Design review of a minibinder against Acropora protein unc-13-like protein C

The binder covered a largely helical surface of Acropora protein unc-13-like protein C, where exposed hydrophobic side chains lay among lysines and arginines, with strands and loops alongside. All structures and outcomes here were computed rather than measured, and real binding may differ.

Target sequence, possibly a single domain of the protein: MASSKNAKLETEIDALKVRFLEEQEKVIALENYSRRENLRFMNVPEQEGENCANFIYDIIENELNIDVENLQFHAIHRVGKRRSSDETSKAYPRPIIARFLCREDRDSVLKAKGRLRNSSQHKNVYITQDYAKAIQMVRKVLIKAMFLARKKGMKAKVVDRNLVVNNNVYNVGNIPDNLKESSTLNSNSS

Starting binder sequence: MSKRERGYFIVAQFVDKVLKNGEIKKNPKAMEKIVKELRKRLKKVGLSDDEIEDLVDYFREFAQ

Folding the sequences together gives this model.
């Protein structure tokens, strides 16, 4: 009686855990989807009285050589709490989030982002996709595996939250063992 | 070893450097020096600007 009841309760607990993980995934997917129209502008020095929108338009037009005449945004703002001037001088500037009105414009800017390397005024500014935090963490693991694969001469890239190696697709849960970090730092124990 | 494979080896060395010293990624000046050196090393082995920026983008995302 008690053993049979315990087995039934364990089955119900496992089913609830599966449902919980499924709902968590739905939340993560919705968050990441809502961010698909955003780009993050990194290393932009913070200035008192700054106009983030003017900066974004200037970068896109003059550094990326993209026509801005019909370019529109839902929002442009700094992310996170404003810091004191002393803290600001010692820390990374807060990213600027630009939420594009049109996905095609966002994709054009993302494709052109490498042109910033040629800027004399904004050399350290770079543009990144705006992933949900849980996705960012997964991508870091996948990027490390991608570097290991590329080091071994394989074709590898990270697409959203998948690792593609020689036309095989993996997720964080099934990365091949030969693409995982050793338990020792940099395999110096060999 | 091809120039592309040499480039991947160089990036792996820089990844290991950041992993061994977590204070590097917390210091924006140190990170910009690292990225500048990474670009220099990758250009020396003959990678195109597009290939270099692809690797630098992944490196920056990893280090964040």
């Amino acid at each position: 009686m008690a053993s049979s009841k315990n087995a039934k309760l364990e089955t119900e607990i496992d089913a609830l855990k599966v449902r919980f993980l499924e709902e968590q995934e739905k939340v993560i997917a919705l968050e990441n989807y809502s961010r698909r129209e955003n780009l993050r502008f990194m290393n932009v020095p913070e200035q008192e009285g700054e106009n983030c929108a003017n900066f974004i338009y200037d970068i896109i037009e003059n550094e990326l050589n993209i026509d801005v005449e019909n370019l529109q945004f839902h929002a442009i703002h700094r992310v996170g709490k404003r810091r004191s001037s002393d803290e600001t001088s010692k820390a990374y500037p807060r990213p600027i989030i630009a939420r594009f009105l049109c996905r095609e414009d966002r994709d054009s800017v993302l494709k052109a982002k490498g042109r910033l390397r040629n800027s004399s005024q904004h050399k350290n500014v770079y543009i990144t996709q705006d992933y949900a935090k849980a996705i960012q963490m997964v991508r870091k693991v996948l990027i490390k595996a991608m570097f290991l694969a590329r080091k071994k001469g394989m074709k590898a890239k990270v697409v959203d939250r998948n690792l593609v190696v020689n036309n095989n697709v993996y997720n964080v849960g099934n990365i091949p063992d030969n693409l995982k970090e050793s338990s020792t730092l940099n395999s110096n124990s060999s | 070893m091809s120039k592309r494979e040499r480039g991947y080896f160089i990036v792996a060395q820089f990844v290991d450097k950041v992993l061994k010293n977590g204070e590097i990624k917390k210091n924006p000046k140190a990170m910009e020096k690292i990225v500048k050196e990474l670009r220099k090393r990758l250009k020396k082995v003959g990678l195109s600007d597009d290939e270099i920026e692809d690797l630098v983008d992944y490196f920056r995302e990893f280090a964040q």

The binder's first and fourth helices met the hydrophobic patch around target I143, M146 and F147. Acidic residues on the fourth helix paired with target K113, R117, R139 and R150, while the middle of the binder reached target Y92 and N124. All mutations below were in the binder.

Mutant 1. Next to the starting design, D49->N was predicted to bind the target better. On the fourth helix, D49 had formed a salt bridge with target R117, and the neutral amide kept only the packing. Elsewhere, binder D16 gained contacts with target T184 and L185, including a hydrogen bond to the L185 backbone, while binder Q64 lost its hydrogen bond to target Y126. The local change did not explain the gain, but it suggested that this charge was dispensable. The mutation was carried forward.

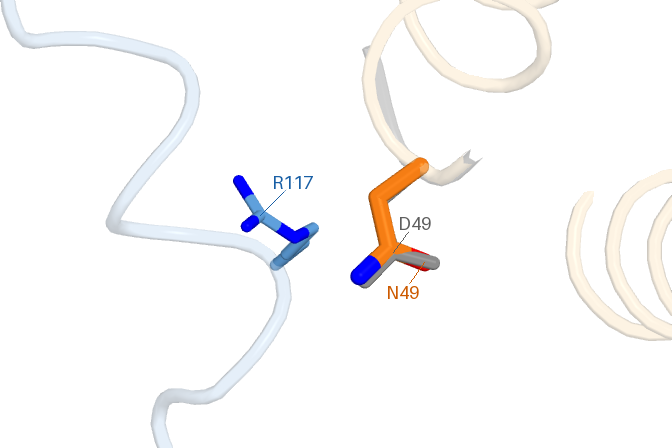
D49->N beside target R117, with the old side chain gray, the new one orange and target residues blue. These views use one predicted model apiece and draw its polar contacts as dashes; only those that persist from model to model count as bonds in the text.

Mutant 2. As far as predicted binding went, Y8->L/F62->Q was highly detrimental. Y8, on the first helix, had lain against target R150, and F62, on the fourth, against target I143 and K144. The mutant could not be placed reliably on the target. Losing either aromatic ring might have cost packing surface, but their effects could not be separated.

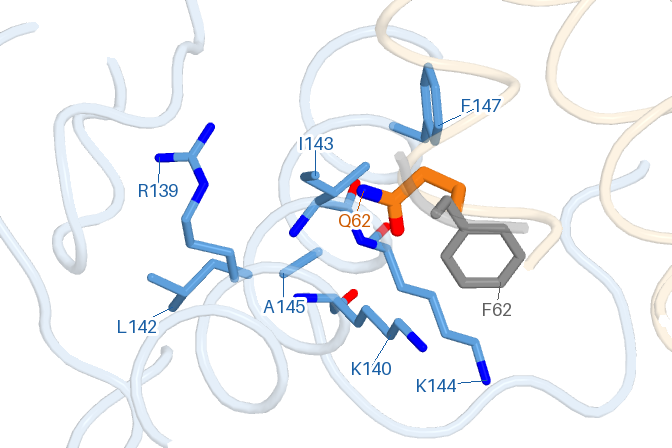
F62->Q overlaid on the earlier design's pose, near target K140, I143, K144 and F147.

Mutant 3. With Y58->E, engagement with the target was expected to be roughly preserved. The tyrosine, on the fourth helix, had touched target I143, M146, F147 and V158 and hydrogen-bonded to the V158 backbone. Glutamate kept M146 and F147 and formed a salt bridge with target R150, which binder D54 gave up. That pairing, and a new contact between binder F62 and target F147, may have offset the missing ring. The mutation was not kept.

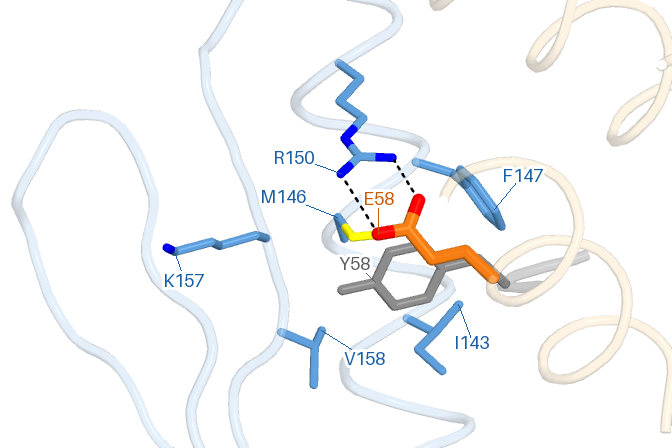
Y58->E among target I143, M146, F147, R150 and V158.

Mutant 4. Compared with the best design so far, E32->Q/D57->Q was predicted to bind far worse. E32, on the third helix, had hydrogen-bonded to target N124, and D57, on the fourth, had paired with target K113. No dependable pose emerged. Amides can hydrogen-bond but cannot form salt bridges, so the lost K113 pairing was a plausible, though unisolated, cause.

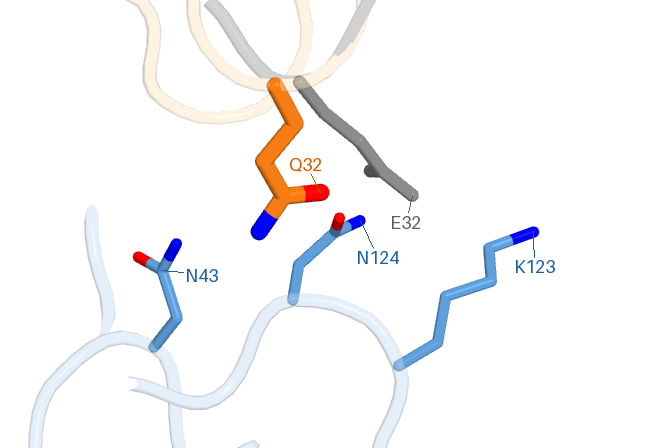
E32->Q overlaid on the earlier design's pose, near target N43, K123 and N124.

Mutant 5. For computed binding, D57->S was severely detrimental. Short, neutral serine replaced the carboxylate that had paired with target K113, and the binder's placement became uncertain. As the sole mutation, it showed that position 57 mattered in the model, probably through that salt bridge.

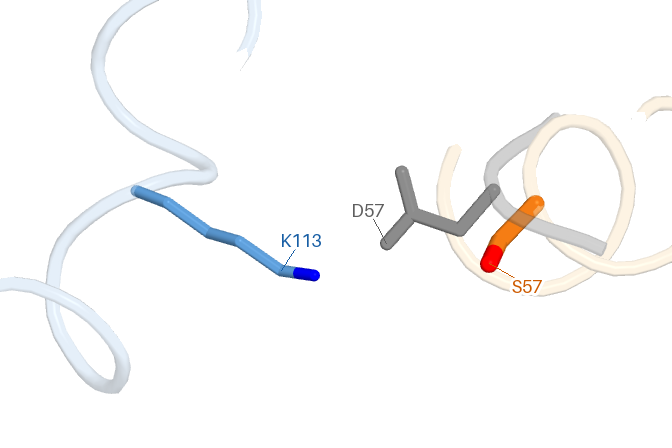
D57->S overlaid on the earlier design's pose, beside target K113.

Mutant 6. Once the binder took on E53->Q, its predicted engagement was greatly impaired. E53, on the fourth helix, had rested against target R117, which glutamine only grazed. Binder F9 also lost target K151, and binder D16 lost T184 and its hydrogen bond to L185. The two side chains are similar in size, so attraction to the arginine probably mattered even without a defined salt bridge.

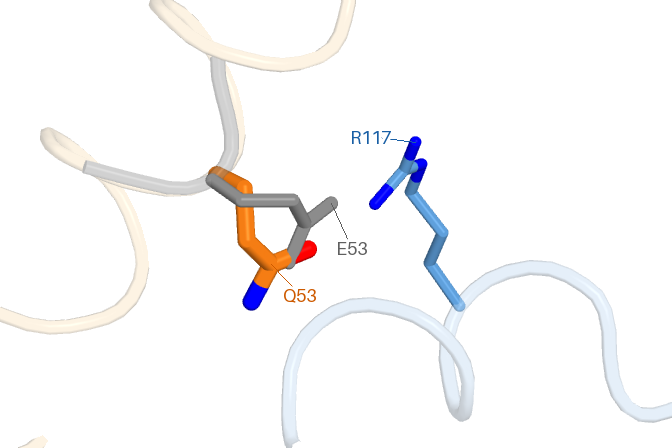
E53->Q beside target R117.

Mutant 7. F9->A/D16->E was predicted to bind about as well as the best design so far. On the first helix, F9 had touched target K151, and D16 had packed along target T184 to N186, hydrogen-bonding to L185 and N186. Alanine made no steady contact, and glutamate merely brushed target S182, L185 and N186. These contacts therefore appeared to add little. Neither mutation was retained.

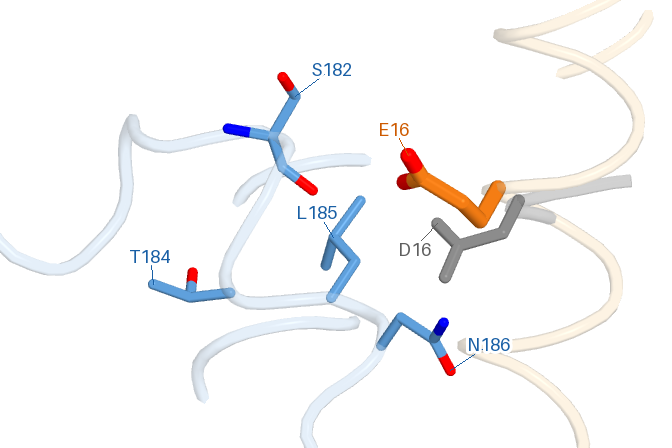
D16->E near target S182, T184, L185 and N186.

Mutant 8. In terms of modelled binding, Y8->F/E61->Q was strongly detrimental. F8 kept the tyrosine's contact with target R150 and added M146 and F147. On the fourth helix, Q61 still touched target I143, but the salt bridge to target R139 became a hydrogen bond. Binder D54 also lost its pairing with target R150, and binder R39 came near the like-charged target R117. Poorer charge matching may have outweighed the added packing, though neither mutation could be blamed alone.

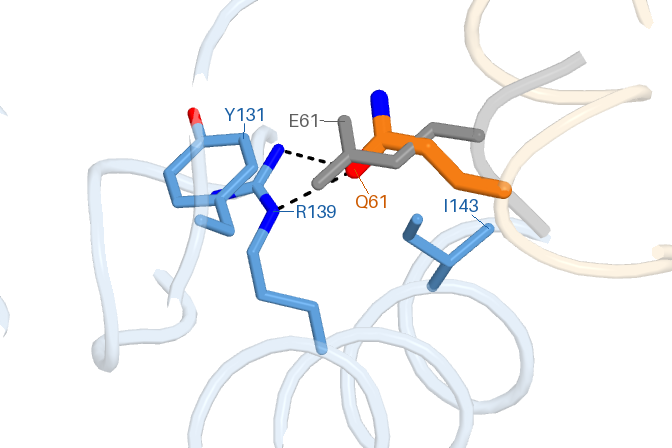
E61->Q with target Y131, R139 and I143.

Mutant 9. With Y8->K/R60->N, engagement was expected to suffer badly. K8 still lay against target R150 but brought a positive charge beside it. N60, on the fourth helix, touched target Y126 as arginine had. Repulsion at position 8 was one possible cause, and a shorter side chain against the Y126 ring was another. A new salt bridge from binder D16 to target K151 evidently did not compensate.

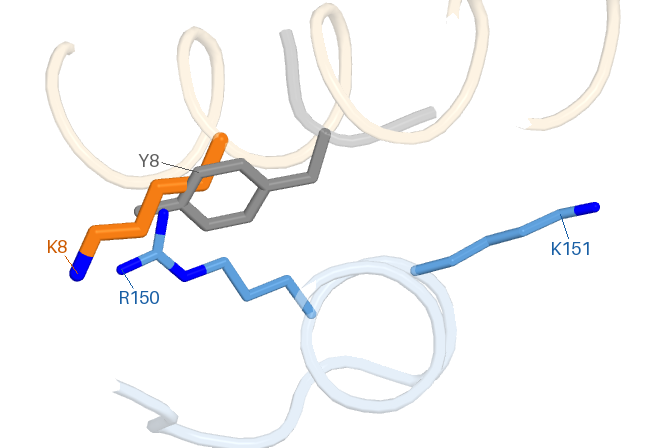
Y8->K beside target R150 and K151.

Mutant 10. Against the best design so far, D57->A/R60->H was predicted to bind much worse. The mutations removed the acid paired with target K113 and shortened the side chain resting on target Y126, and the model found no convincing pose. Since D57->S had done similar damage alone, this said little about histidine at position 60.

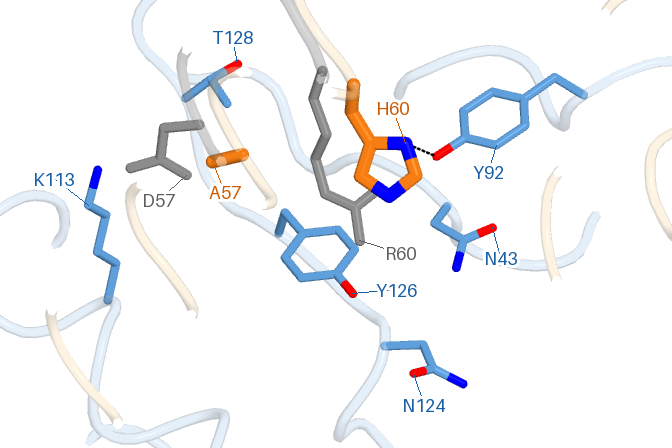
D57->A/R60->H near target K113, N124, Y126 and T128.

Mutant 11. As for predicted binding, Y58->F/E61->N was very detrimental. Phenylalanine lacked the hydroxyl that had bonded to the target V158 backbone, and asparagine lacked the charge and reach that had served target R139. The binding pose was left unresolved. Because Y58->E had been tolerated without the V158 bond, suspicion leaned toward position 61, without proof.

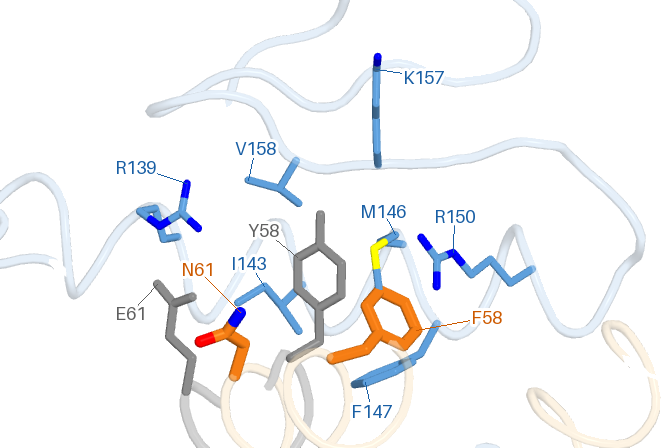
Y58->F/E61->N overlaid on the earlier design's pose, near target R139, I143, F147 and V158.

Mutant 12. When the binder took on P28->I/Y58->F, its computed engagement fell sharply. P28, early in the third helix, had sat against target A91 and Y92. Isoleucine touched N43, K90 and Y92 instead, with a backbone hydrogen bond to K90. F58 kept target I143, M146 and F147 but lost V158, without the compensating salt bridge that glutamate had made. Either that loss or the removal of a rigid proline could have been responsible.

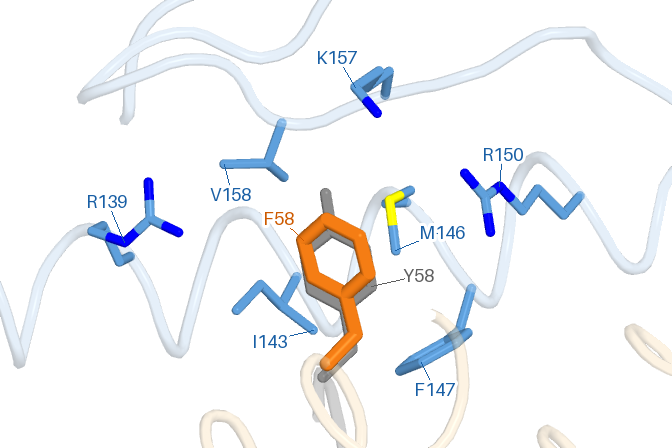
Y58->F among target I143, M146, F147 and V158.

Mutant 13. Y8->I/Y58->D was predicted to bind worse than the best design so far. I8 stayed against target R150. Like glutamate before it, D58 touched target M146 and F147 and paired with R150, giving up I143 and V158. The contacts did not explain why it fared worse than Y58->E; aspartate's shorter reach or the lost ring at position 8 might have contributed.

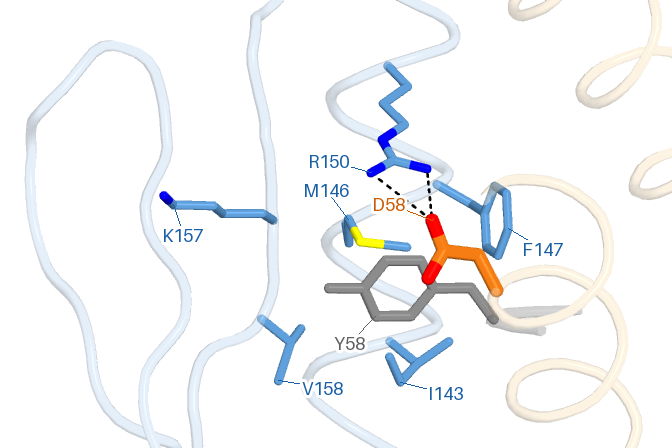
Y58->D among target I143, M146, F147, R150 and V158.

Mutant 14. Where modelled binding was concerned, Y8->F/D57->E was heavily detrimental. F8 again added target M146 and F147 to its R150 contact, and E57 retained the salt bridge to target K113. Little was visibly lost, so the contacts gave no clear explanation. The tyrosine hydroxyl or the exact length of the acid may have mattered.

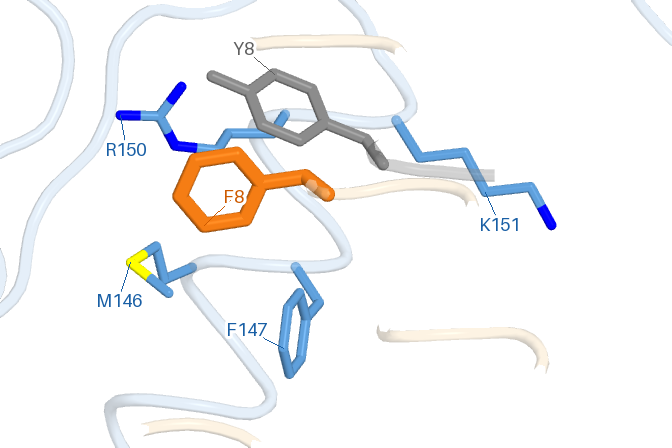
Y8->F beside target M146, F147, R150 and K151.

Mutant 15. With P28->S/D54->M, predicted engagement was severely impaired. P28 had met target A91 and Y92, and D54, on the fourth helix, had paired with target R150. The mutant had no trustworthy pose. Serine offers less rigidity and nonpolar surface than proline, and methionine cannot balance an arginine's charge, so either mutation was a possible cause.

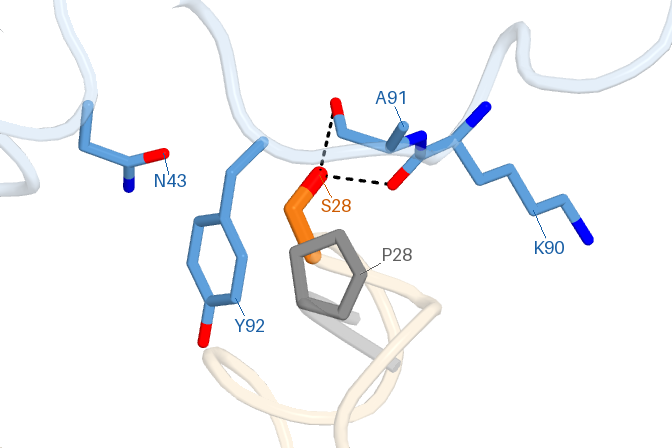
P28->S near target N43, K90, A91 and Y92.

Mutant 16. Beside the best design so far, E32->A/E53->K was predicted to bind far worse. Alanine could not supply the side-chain hydrogen bond to target N124, and lysine reversed the charge facing target R117. Placement was again uncertain. The result agreed with E53->Q and left the importance of E32 open.

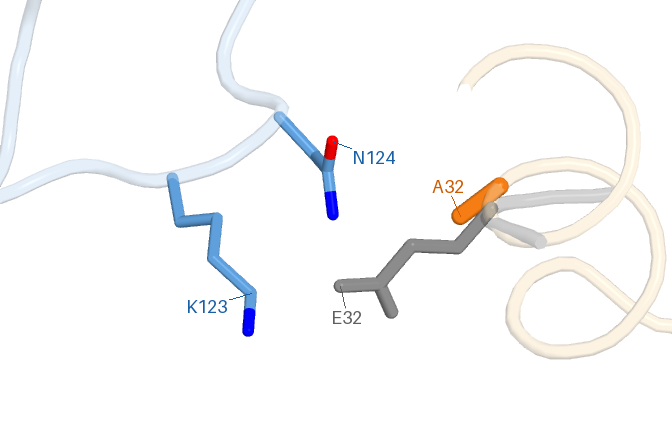
E32->A overlaid on the earlier design's pose, near target K123 and N124.

Mutant 17. As far as predicted binding went, A12->L/N27->D was beneficial. On the first helix, A12 had touched target L185, whereas leucine lay against F147, L148 and K151. Position 27, in a loop, only skimmed target Y92 before and after. Binder Y8 gained target K151, binder L55 gained F147, and binder Q64 hydrogen-bonded to Q136, while contacts with target T184 and L185 were lost. Fuller hydrophobic packing by leucine was the likelier explanation, although it was never tested alone. Both mutations were carried forward.

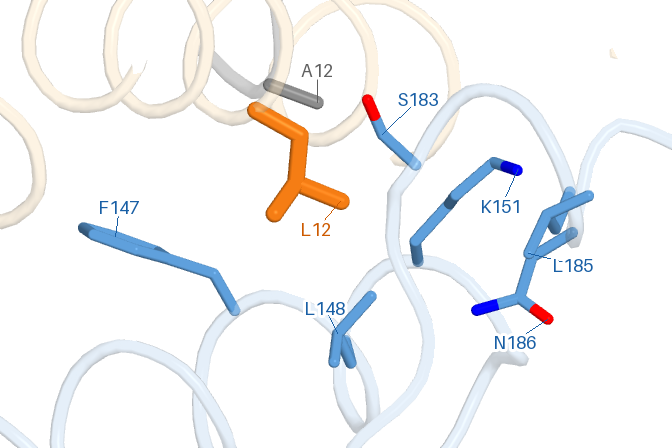
A12->L near target F147, L148, K151 and L185.

The best design overall was mutant 17, carrying A12->L/N27->D/D49->N. It had a confidently modelled interface and was predicted to bind far better than the starting design.

Final binder sequence: MSKRERGYFIVLQFVDKVLKNGEIKKDPKAMEKIVKELRKRLKKVGLSNDEIEDLVDYFREFAQ

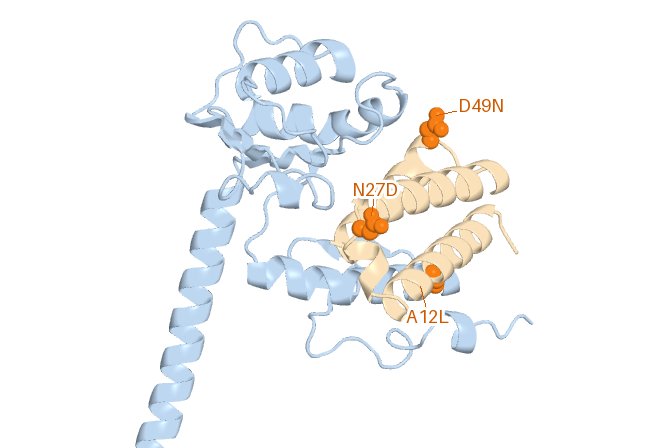
The final complex, with the target pale blue, the binder pale orange and side chains that differ from the start as orange spheres.

Overall, the predictions favored a hydrophobic cover for target I143, M146, F147 and L148, supplied by binder V11, L12, V15, L55 and Y58, with acids facing the surrounding basic residues. The clearest preferences were aspartate at binder position 57 for target K113 and glutamate at 53 for R117, since a neutral replacement at either was very costly by itself. Binder D54 opposite target R150 and E61 opposite R139 also looked worth keeping, as did Y8, P28, E32, R60 and F62, although these were changed only in pairs.

Charge was not required everywhere: binder position 49 was predicted to do better as asparagine. Position 58 accepted glutamate in place of tyrosine, and the F9 and D16 contacts seemed expendable. The predictions argued against neutralizing the other acids facing the basic rim, placing lysine opposite target R117 or R150, and assuming that conservative substitutions or extra contacts would be harmless.